Designing a minibinder against ATP synthase subunit epsilon

A phenylalanine sits on a strand of F0F1 ATP synthase subunit epsilon from Aeriscardovia aeriphila, in a hydrophobic patch with acidic residues at its margins. This patch is the site for a 76-residue minibinder. All structures and binding effects described here come from computer prediction, not laboratory measurement.

Target sequence: MMTDDSVKASRKQFDLNLVASDHPVFTSPAKFVVIPDVAGSMGFLPGHEPVLTILGKGRVRIVDAEGNRHFFDVDGGFASFDENKLTVAVPHCSEELHAAHTSAGEQA

Starting binder: DLEVEVAQDGDRLRFRAEPVDDAHVRVTLERLRADDGTVLEEVDMPMALTPEVIAALRSLFRRLLRRGRVVRVRRN

Backbone model:
């Protein structure tokens, strides 16, 4: 009984782990993540099939389980999705905070 | 250092993790054309040896062994 509810709950989100040498690790439950695959953008949803891919230069876009958006600029790396967990490993990343401007660039 | 090569979907994937010093490892991941070994894509990056990086590399290693047909494993 309770096992069935646990399985259903795990399908509403997946675990994201973004690991970098020059940035504190970012760990969050997520609903949607887009990575800059070398062949184009690739998106991940809960329950995505296993994938291993090499990242190009671009932006990792994250919608966490609460609906908040996070953006990290990266210059290569890899991403591995398996068992409802996405691990992204990059040598360098920088978080592009929306808070450089509150609600879209009031000081731009 | 550790090297694993697996065959997957007509290509080969080669993963290598080489210690650089007490605090860093150099990670290389390559996608190779199966018929002649031409490197099609690669990443070559230093990573800090934090518990989180180690866990990510271990997860990648396990995944390669699960999904690919192992061609070679080498440990020095």

The phenylalanine is target Phe78, and the binder covers it with strands and a helix. Each design modifies the incumbent, the best binder so far, and its substitutions carry forward only if it improves on that incumbent. Substitutions always belong to the binder.

Q: What does Glu41Arg/Glu42Arg/Met45Leu/Met47His do to the fourth strand? Glu41 touches target Val38, Glu42 grazes target Ile54, and the methionines together cover target Gly77, Phe78, Val90 and Pro91.

A: The modelled interaction gets much weaker. Arg41 adds target Ile54, but Leu45 keeps only target Pro91 and His47 makes glancing contacts. Losing the flexible methionines may be the cost, though no substitution is isolated.

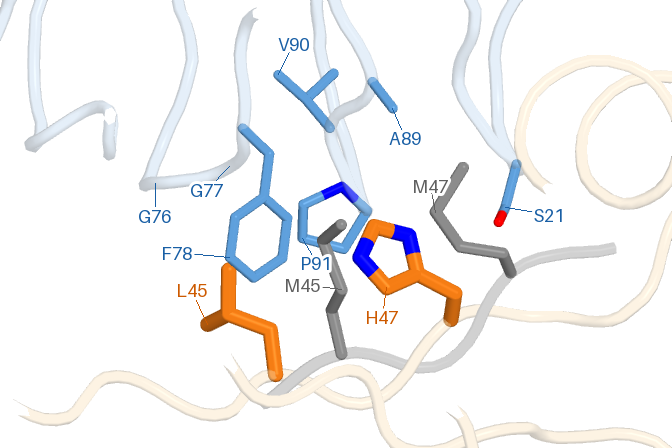
Met45Leu/Met47His near target Phe78, Val90 and Pro91, with old side chains gray, new ones orange and target residues blue. The close-ups each come from a single predicted structure, whose polar contacts are dashed; a bond that most other predictions lack is treated as absent in the text.

Q: How does Leu13Glu/Glu41Asp/Glu42Lys/Leu57Met fare? In the strands, Leu13 and Glu42 skim the target and Glu41 meets target Val38; helix residue Leu57 rests on target Phe78.

A: It is strongly disfavored by the calculation. Met57 leaves the ring, Asp41 scarcely reaches the target, and binder Ala48 loses its hydrogen bond to target Ser21. Thinner packing in several places is a plausible cause.

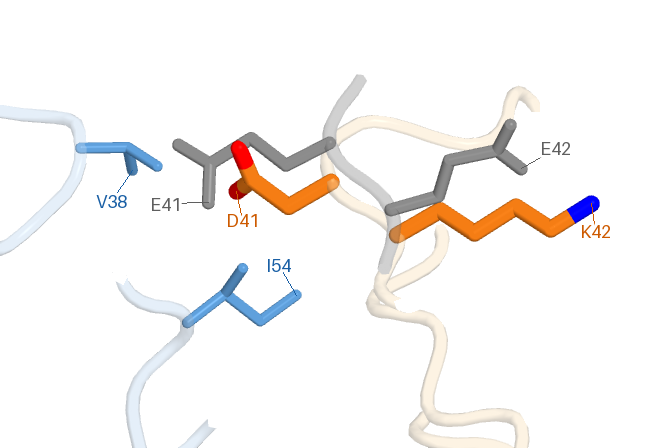
Glu41Asp/Glu42Lys beside target Val38 and Ile54.

Q: What about Pro46Glu/Arg63Phe? Strand residue Pro46 brushes target Ser21 and Pro91, while helix residue Arg63 touches target Leu52 and forms a salt bridge with target Asp82.

A: The pair is predicted to stabilize the complex and enters the incumbent. Phe63 lies against target Pro50, Val51, Leu52 and Asp82, and binder Ala48 now bonds backbone to backbone with target Ser21. A ring probably suits that mostly nonpolar corner, although replacing proline may also help the strand settle.

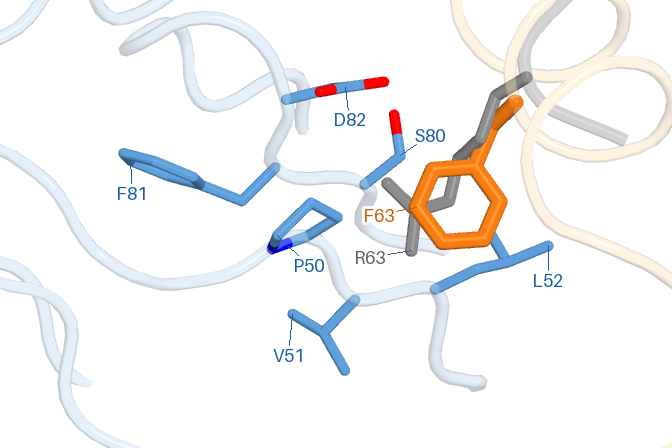
Arg63Phe among target Pro50, Val51, Leu52 and Asp82.

Q: What happens with Ser59Pro, at a helix position touching target Thr87?

A: It outperforms in silico and is carried forward. Pro59 meets target Lys85, binder Val27 reaches target Phe78, and binder Gln8 gains a hydrogen bond to the backbone of target Leu52. Proline often disrupts helices, but here its rigidity may reseat the binder.

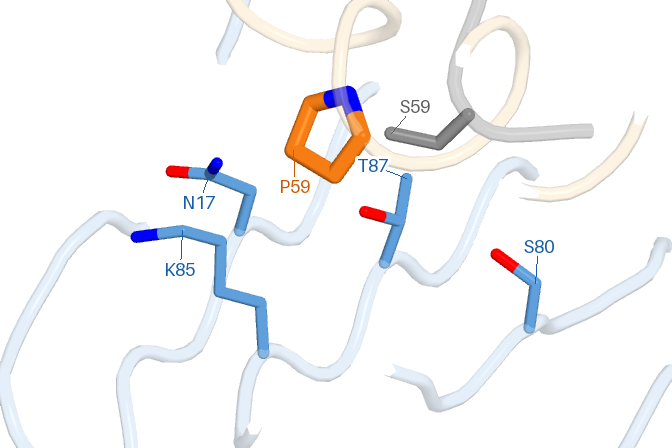
Ser59Pro near target Lys85 and Thr87.

Q: How does Gln8Glu/Ala48Gly compare? First-strand Gln8 makes that hydrogen bond and touches target Val51, while Ala48 contacts target Ser21 and Asp22.

A: It underperforms badly in silico. Gly48 keeps its backbone bond but loses target Asp22, and Glu8 loses its hydrogen bond. A charged glutamate cannot donate to a backbone carbonyl, which may explain part of the drop.

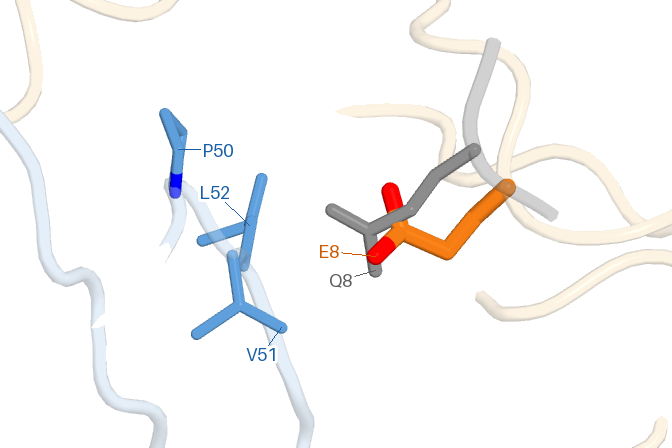
Gln8Glu beside target Val51 and Leu52.

Q: And Gln8Met alone, replacing the same partner of target Val51 and Leu52?

A: The modelled interaction gets weaker. Met8 finds no lasting contact. Methionine is about as long as glutamine but lacks its amide, which suggests that the hydrogen bond matters.

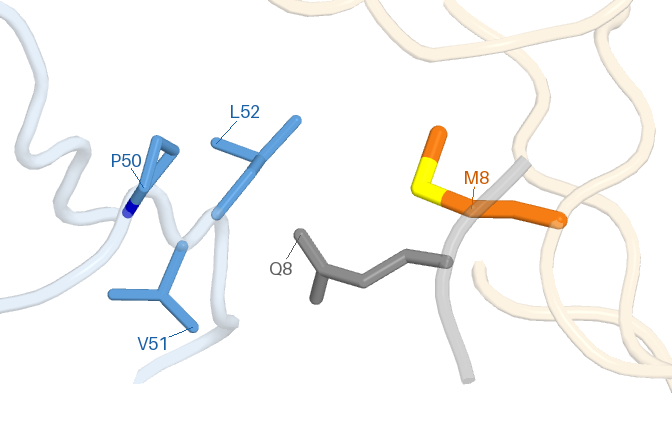
Gln8Met beside target Pro50, Val51 and Leu52.

Q: What follows from Leu29Val/Glu41Phe/Phe63Arg/Leu65Glu? Third-strand Leu29 spans target Leu52, Ile54 and Phe78, Glu41 meets target Val38, Phe63 covers target Pro50 through Leu52, and Leu65 has no regular partner.

A: The set is predicted to destabilize the complex severely. Phe41 keeps the old contact, but Val29 loses target Leu52, and Arg63 shifts to target Asp82 and Glu83, near the like charge of target Lys85. Lost hydrophobic cover and repulsion could both contribute.

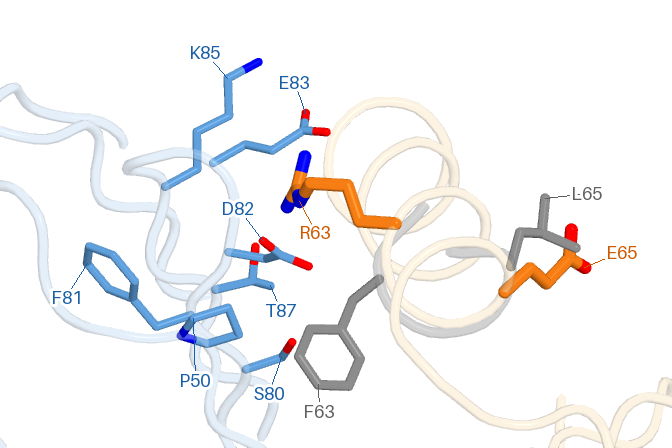
Phe63Arg/Leu65Glu with target Asp82, Glu83 and Lys85.

Q: What does Arg62Tyr do, where the helix forms a salt bridge with target Glu83?

A: The prediction is essentially unchanged, so the incumbent stays. Tyr62 holds no contact, implying that this bridge contributes little, as is common for exposed charge pairs.

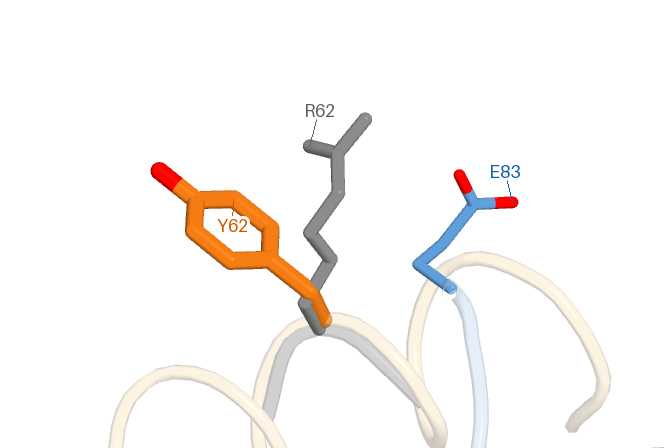
Arg62Tyr near target Glu83.

Q: How about Leu57Arg/Leu60Tyr? These helix leucines rest on target Val19 and Phe78, respectively.

A: The calculation heavily disfavors it. Arg57 hydrogen-bonds to the backbone of target Ala20, and Tyr60 stays on the ring. Burying polar groups on this oily surface probably costs more than the bond repays.

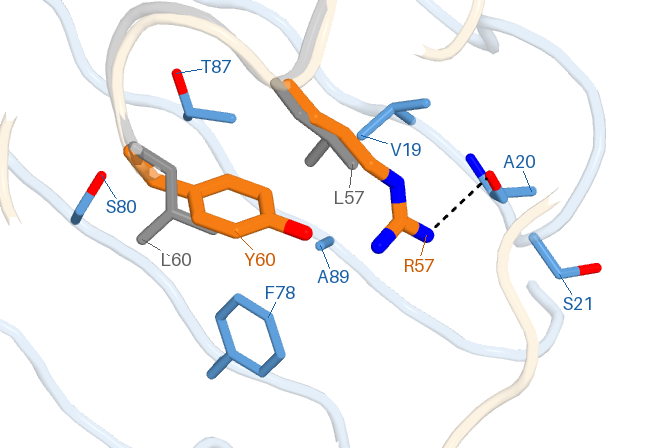
Leu57Arg/Leu60Tyr over target Val19, Ala20 and Phe78.

Q: What comes of Gln8Glu/Met47Phe/Ala56Asp/Phe63Arg? Gln8 and Phe63 both engage target Leu52, Met47 skims target Ala20 and Ser21, and helix residue Ala56 touches target Val19.

A: The modelled interaction weakens sharply. Phe47 packs more closely and Asp56 hydrogen-bonds to target Thr27, but Glu8 loses the backbone bond and Arg63 retains only target Asp82. The losses appear to outweigh the gains.

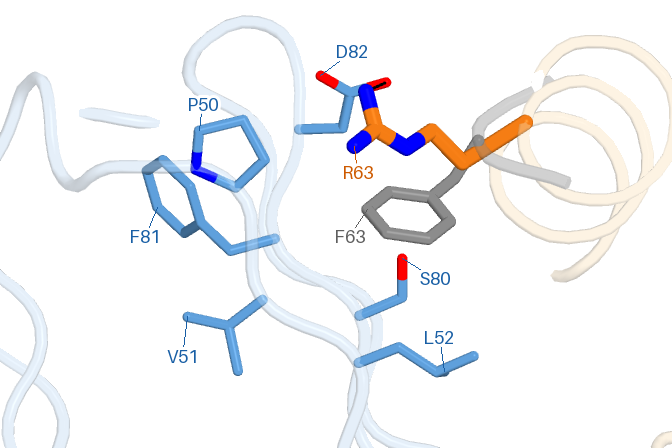
Phe63Arg near target Pro50, Leu52 and Asp82.

Q: How does Glu52Leu/Phe63Val perform? On the helix, binder Glu52 touches target Pro24, while Phe63 covers target Pro50 through Leu52.

A: It underperforms by a wide margin in silico. Binder Leu52 preserves the proline contact, but Val63 reaches only target Asp82. Valine is hydrophobic yet probably too short, and it is also a poor helix former.

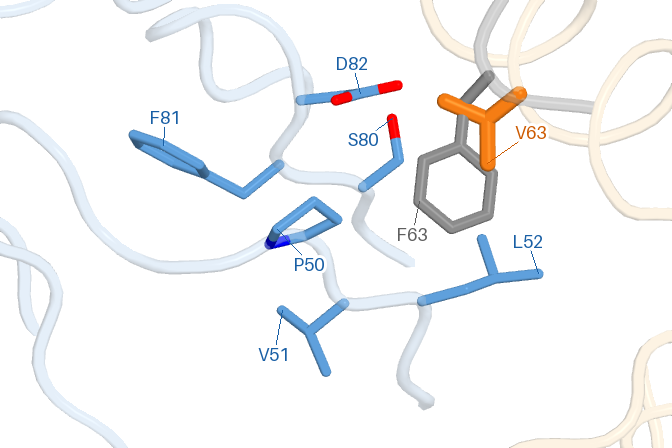
Phe63Val with target Pro50, Val51, Leu52 and Asp82.

Q: What about Leu64Ile, at a helix position that grazes target Leu52?

A: It is disfavored by the calculation. Ile64 actually sits more firmly on that leucine, while binder Arg66 loses its salt bridge to target Asp82. The contacts offer no clear explanation, though branching near the backbone may strain the helix.

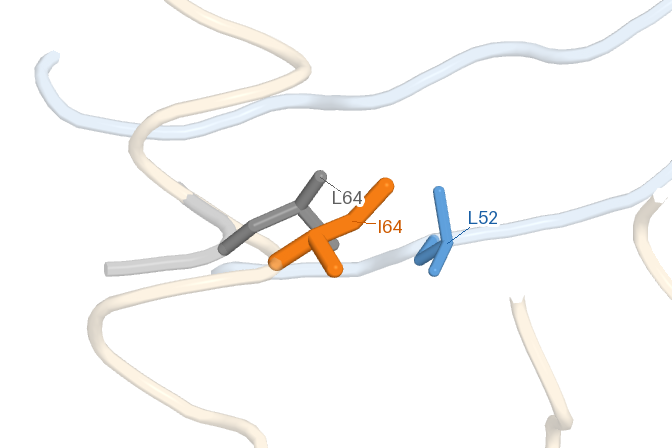
Leu64Ile beside target Leu52.

Q: What does Glu42Asp do to a strand residue in light contact with target Ile54?

A: The computed outcome is about level, and Glu42 stays. Asp42 keeps the same charge and faint contact, so length seems unimportant here.

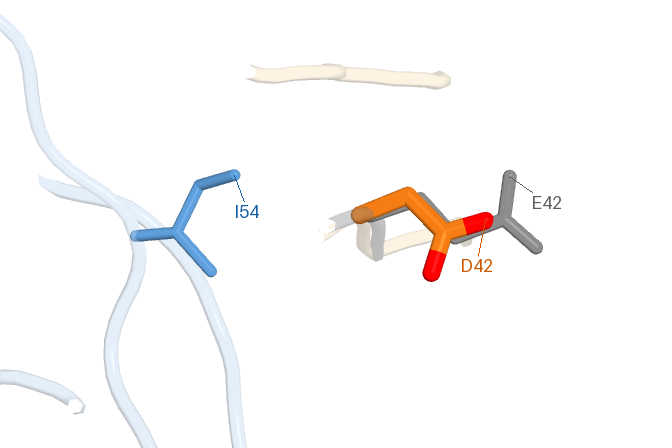
Glu42Asp near target Ile54.

Q: How does Val43Met/Leu64Lys fare? Strand residue Val43 nestles against target Ile54, Gly77 and Phe78, and Leu64 brushes target Leu52.

A: It is predicted to destabilize the complex greatly. Met43 moves onto target Gly76, Gly77 and Pro91, and Lys64 disengages. Compact valine may fit the hydrophobic center better, but the lysine could share the blame.

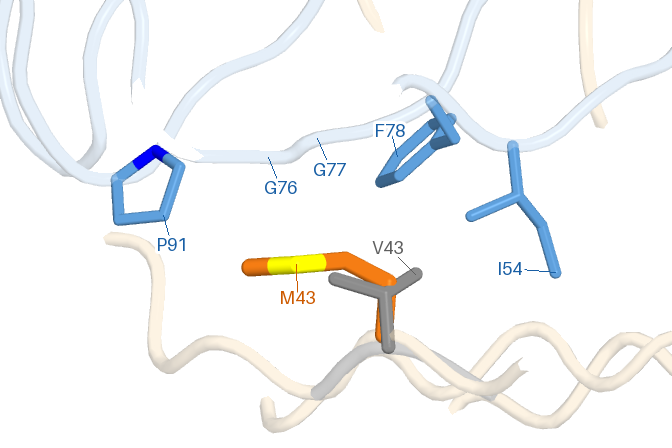
Val43Met among target Ile54, Gly77, Phe78 and Pro91.

Q: What happens with Phe15Ala/Leu60Ile/Phe63His/Arg67Ala? Second-strand Phe15 has no consistent target contact, Leu60 meets target Phe78, and Phe63 and Arg67 both engage target Pro50 and Asp82.

A: The modelled interaction gets far weaker. Ile60 adds target Ser80 and Thr87, but His63 keeps only target Pro50 and Ala67 forfeits a salt bridge. That end of the helix probably loosens, and removing Phe15 might also disturb the fold.

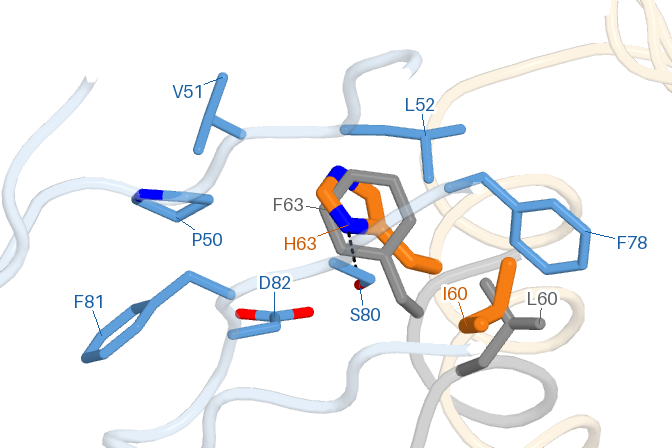
Leu60Ile/Phe63His near target Pro50, Phe78 and Ser80.

Q: And Leu29Ala/Glu30Leu/Val53Thr/Leu57Ile? Leu29 spans target Leu52, Ile54 and Phe78, Glu30 skims target Ile54, and helix residues Val53 and Leu57 share target Val19.

A: The calculation strongly disfavors this design. Ala29 keeps only target Ile54, and both helix positions release target Val19, with Ile57 moving to target Phe78. Smaller or more polar side chains likely leave the patch poorly covered.

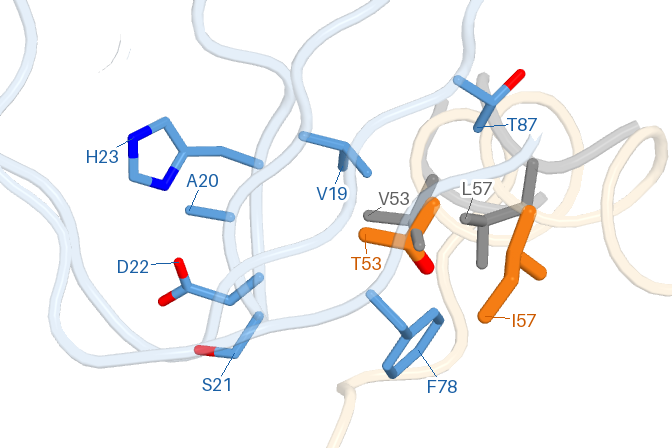
Val53Thr/Leu57Ile with target Val19, Asp22 and Phe78.

Q: How does Met47Lys/Arg66Tyr compare? Met47 lies loosely by target Ser21, and helix residue Arg66 pairs with target Asp82 and Glu83.

A: It roughly ties in silico and is not retained. Lys47 gains a salt bridge to target Asp22, while Tyr66 loses contact and binder Ala48 gives up its backbone bond. These changes may cancel out.

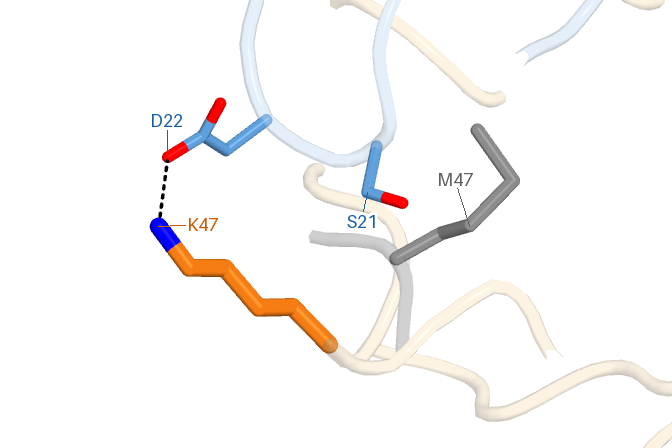
Met47Lys near target Ser21 and Asp22, with the old binder overlaid on the new pose.

Q: What follows from Asp1Gly/Gln8Tyr/Glu41Ala/Ala48Arg? Terminal Asp1 has no regular partner, Gln8 bonds to target Leu52, Glu41 meets target Val38, and Ala48 contacts target Ser21 and Asp22.

A: The modelled interaction gets stronger, making this the incumbent. Tyr8 and Arg48 preserve the hydrogen bonds to the target backbone, and Ala41 touches target Val38 and Ile54. A more positive binder may suit this acidic target, but no single substitution can be credited.

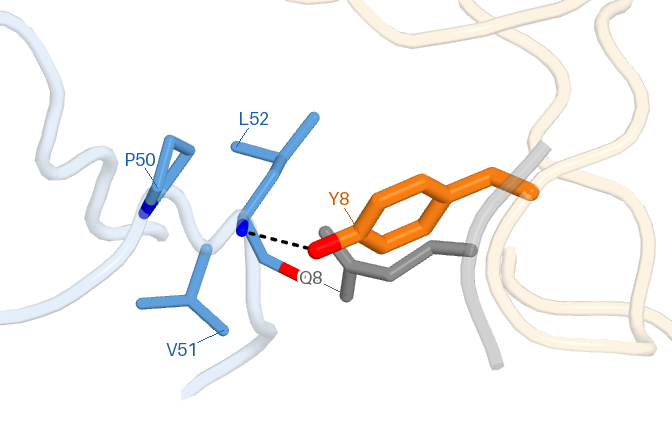
Gln8Tyr beside target Pro50, Val51 and Leu52.

Q: What does Tyr8Leu do, given that Tyr8 bonds to the backbone of target Leu52?

A: It underperforms in silico. Leu8 makes no persistent contact. As with methionine here, the likely reason is the missing hydrogen bond donor.

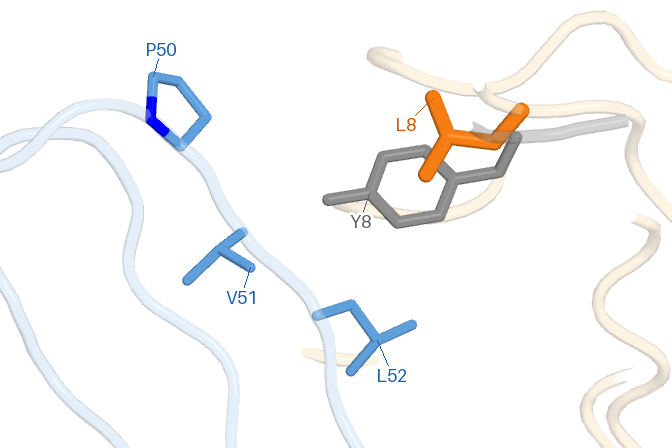
Tyr8Leu near target Val51 and Leu52.

The best design overall carries Asp1Gly/Gln8Tyr/Glu41Ala/Pro46Glu/Ala48Arg/Ser59Pro/Arg63Phe. It far outperforms the starting binder in silico, and its interface is predicted with confidence.

Final binder: GLEVEVAYDGDRLRFRAEPVDDAHVRVTLERLRADDGTVLAEVDMEMRLTPEVIAALRPLFRFLLRRGRVVRVRRN

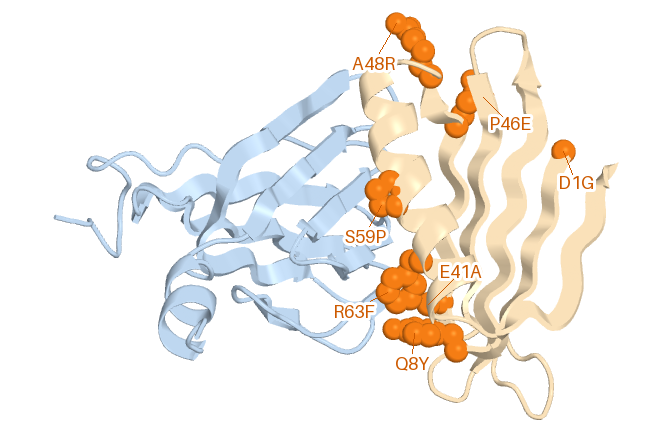
The final complex, with the target pale blue, the binder pale orange and side chains that differ from the start as orange spheres.

The predictions favor a binder that covers target Leu52, Ile54 and Phe78 with well-fitted nonpolar side chains, here Leu29, Val43, Met45, Leu60 and Leu64. On the binder's helix, they prefer proline at 59 and phenylalanine at 63, whose ring spreads over target Pro50 through Leu52. They also favor hydrogen bonds to the target backbone: a donor such as glutamine or tyrosine at binder position 8 for target Leu52, and the main chain of binder position 48 for target Ser21.

Binder positions 42 and 62 look tolerant of the substitutions tried. The predictions argue against a nonpolar residue at 8 and isoleucine at 64. With less certainty, since these substitutions come in groups, they also argue against shrinking binder Leu29, replacing binder Phe63, or bringing charged side chains onto the hydrophobic patch.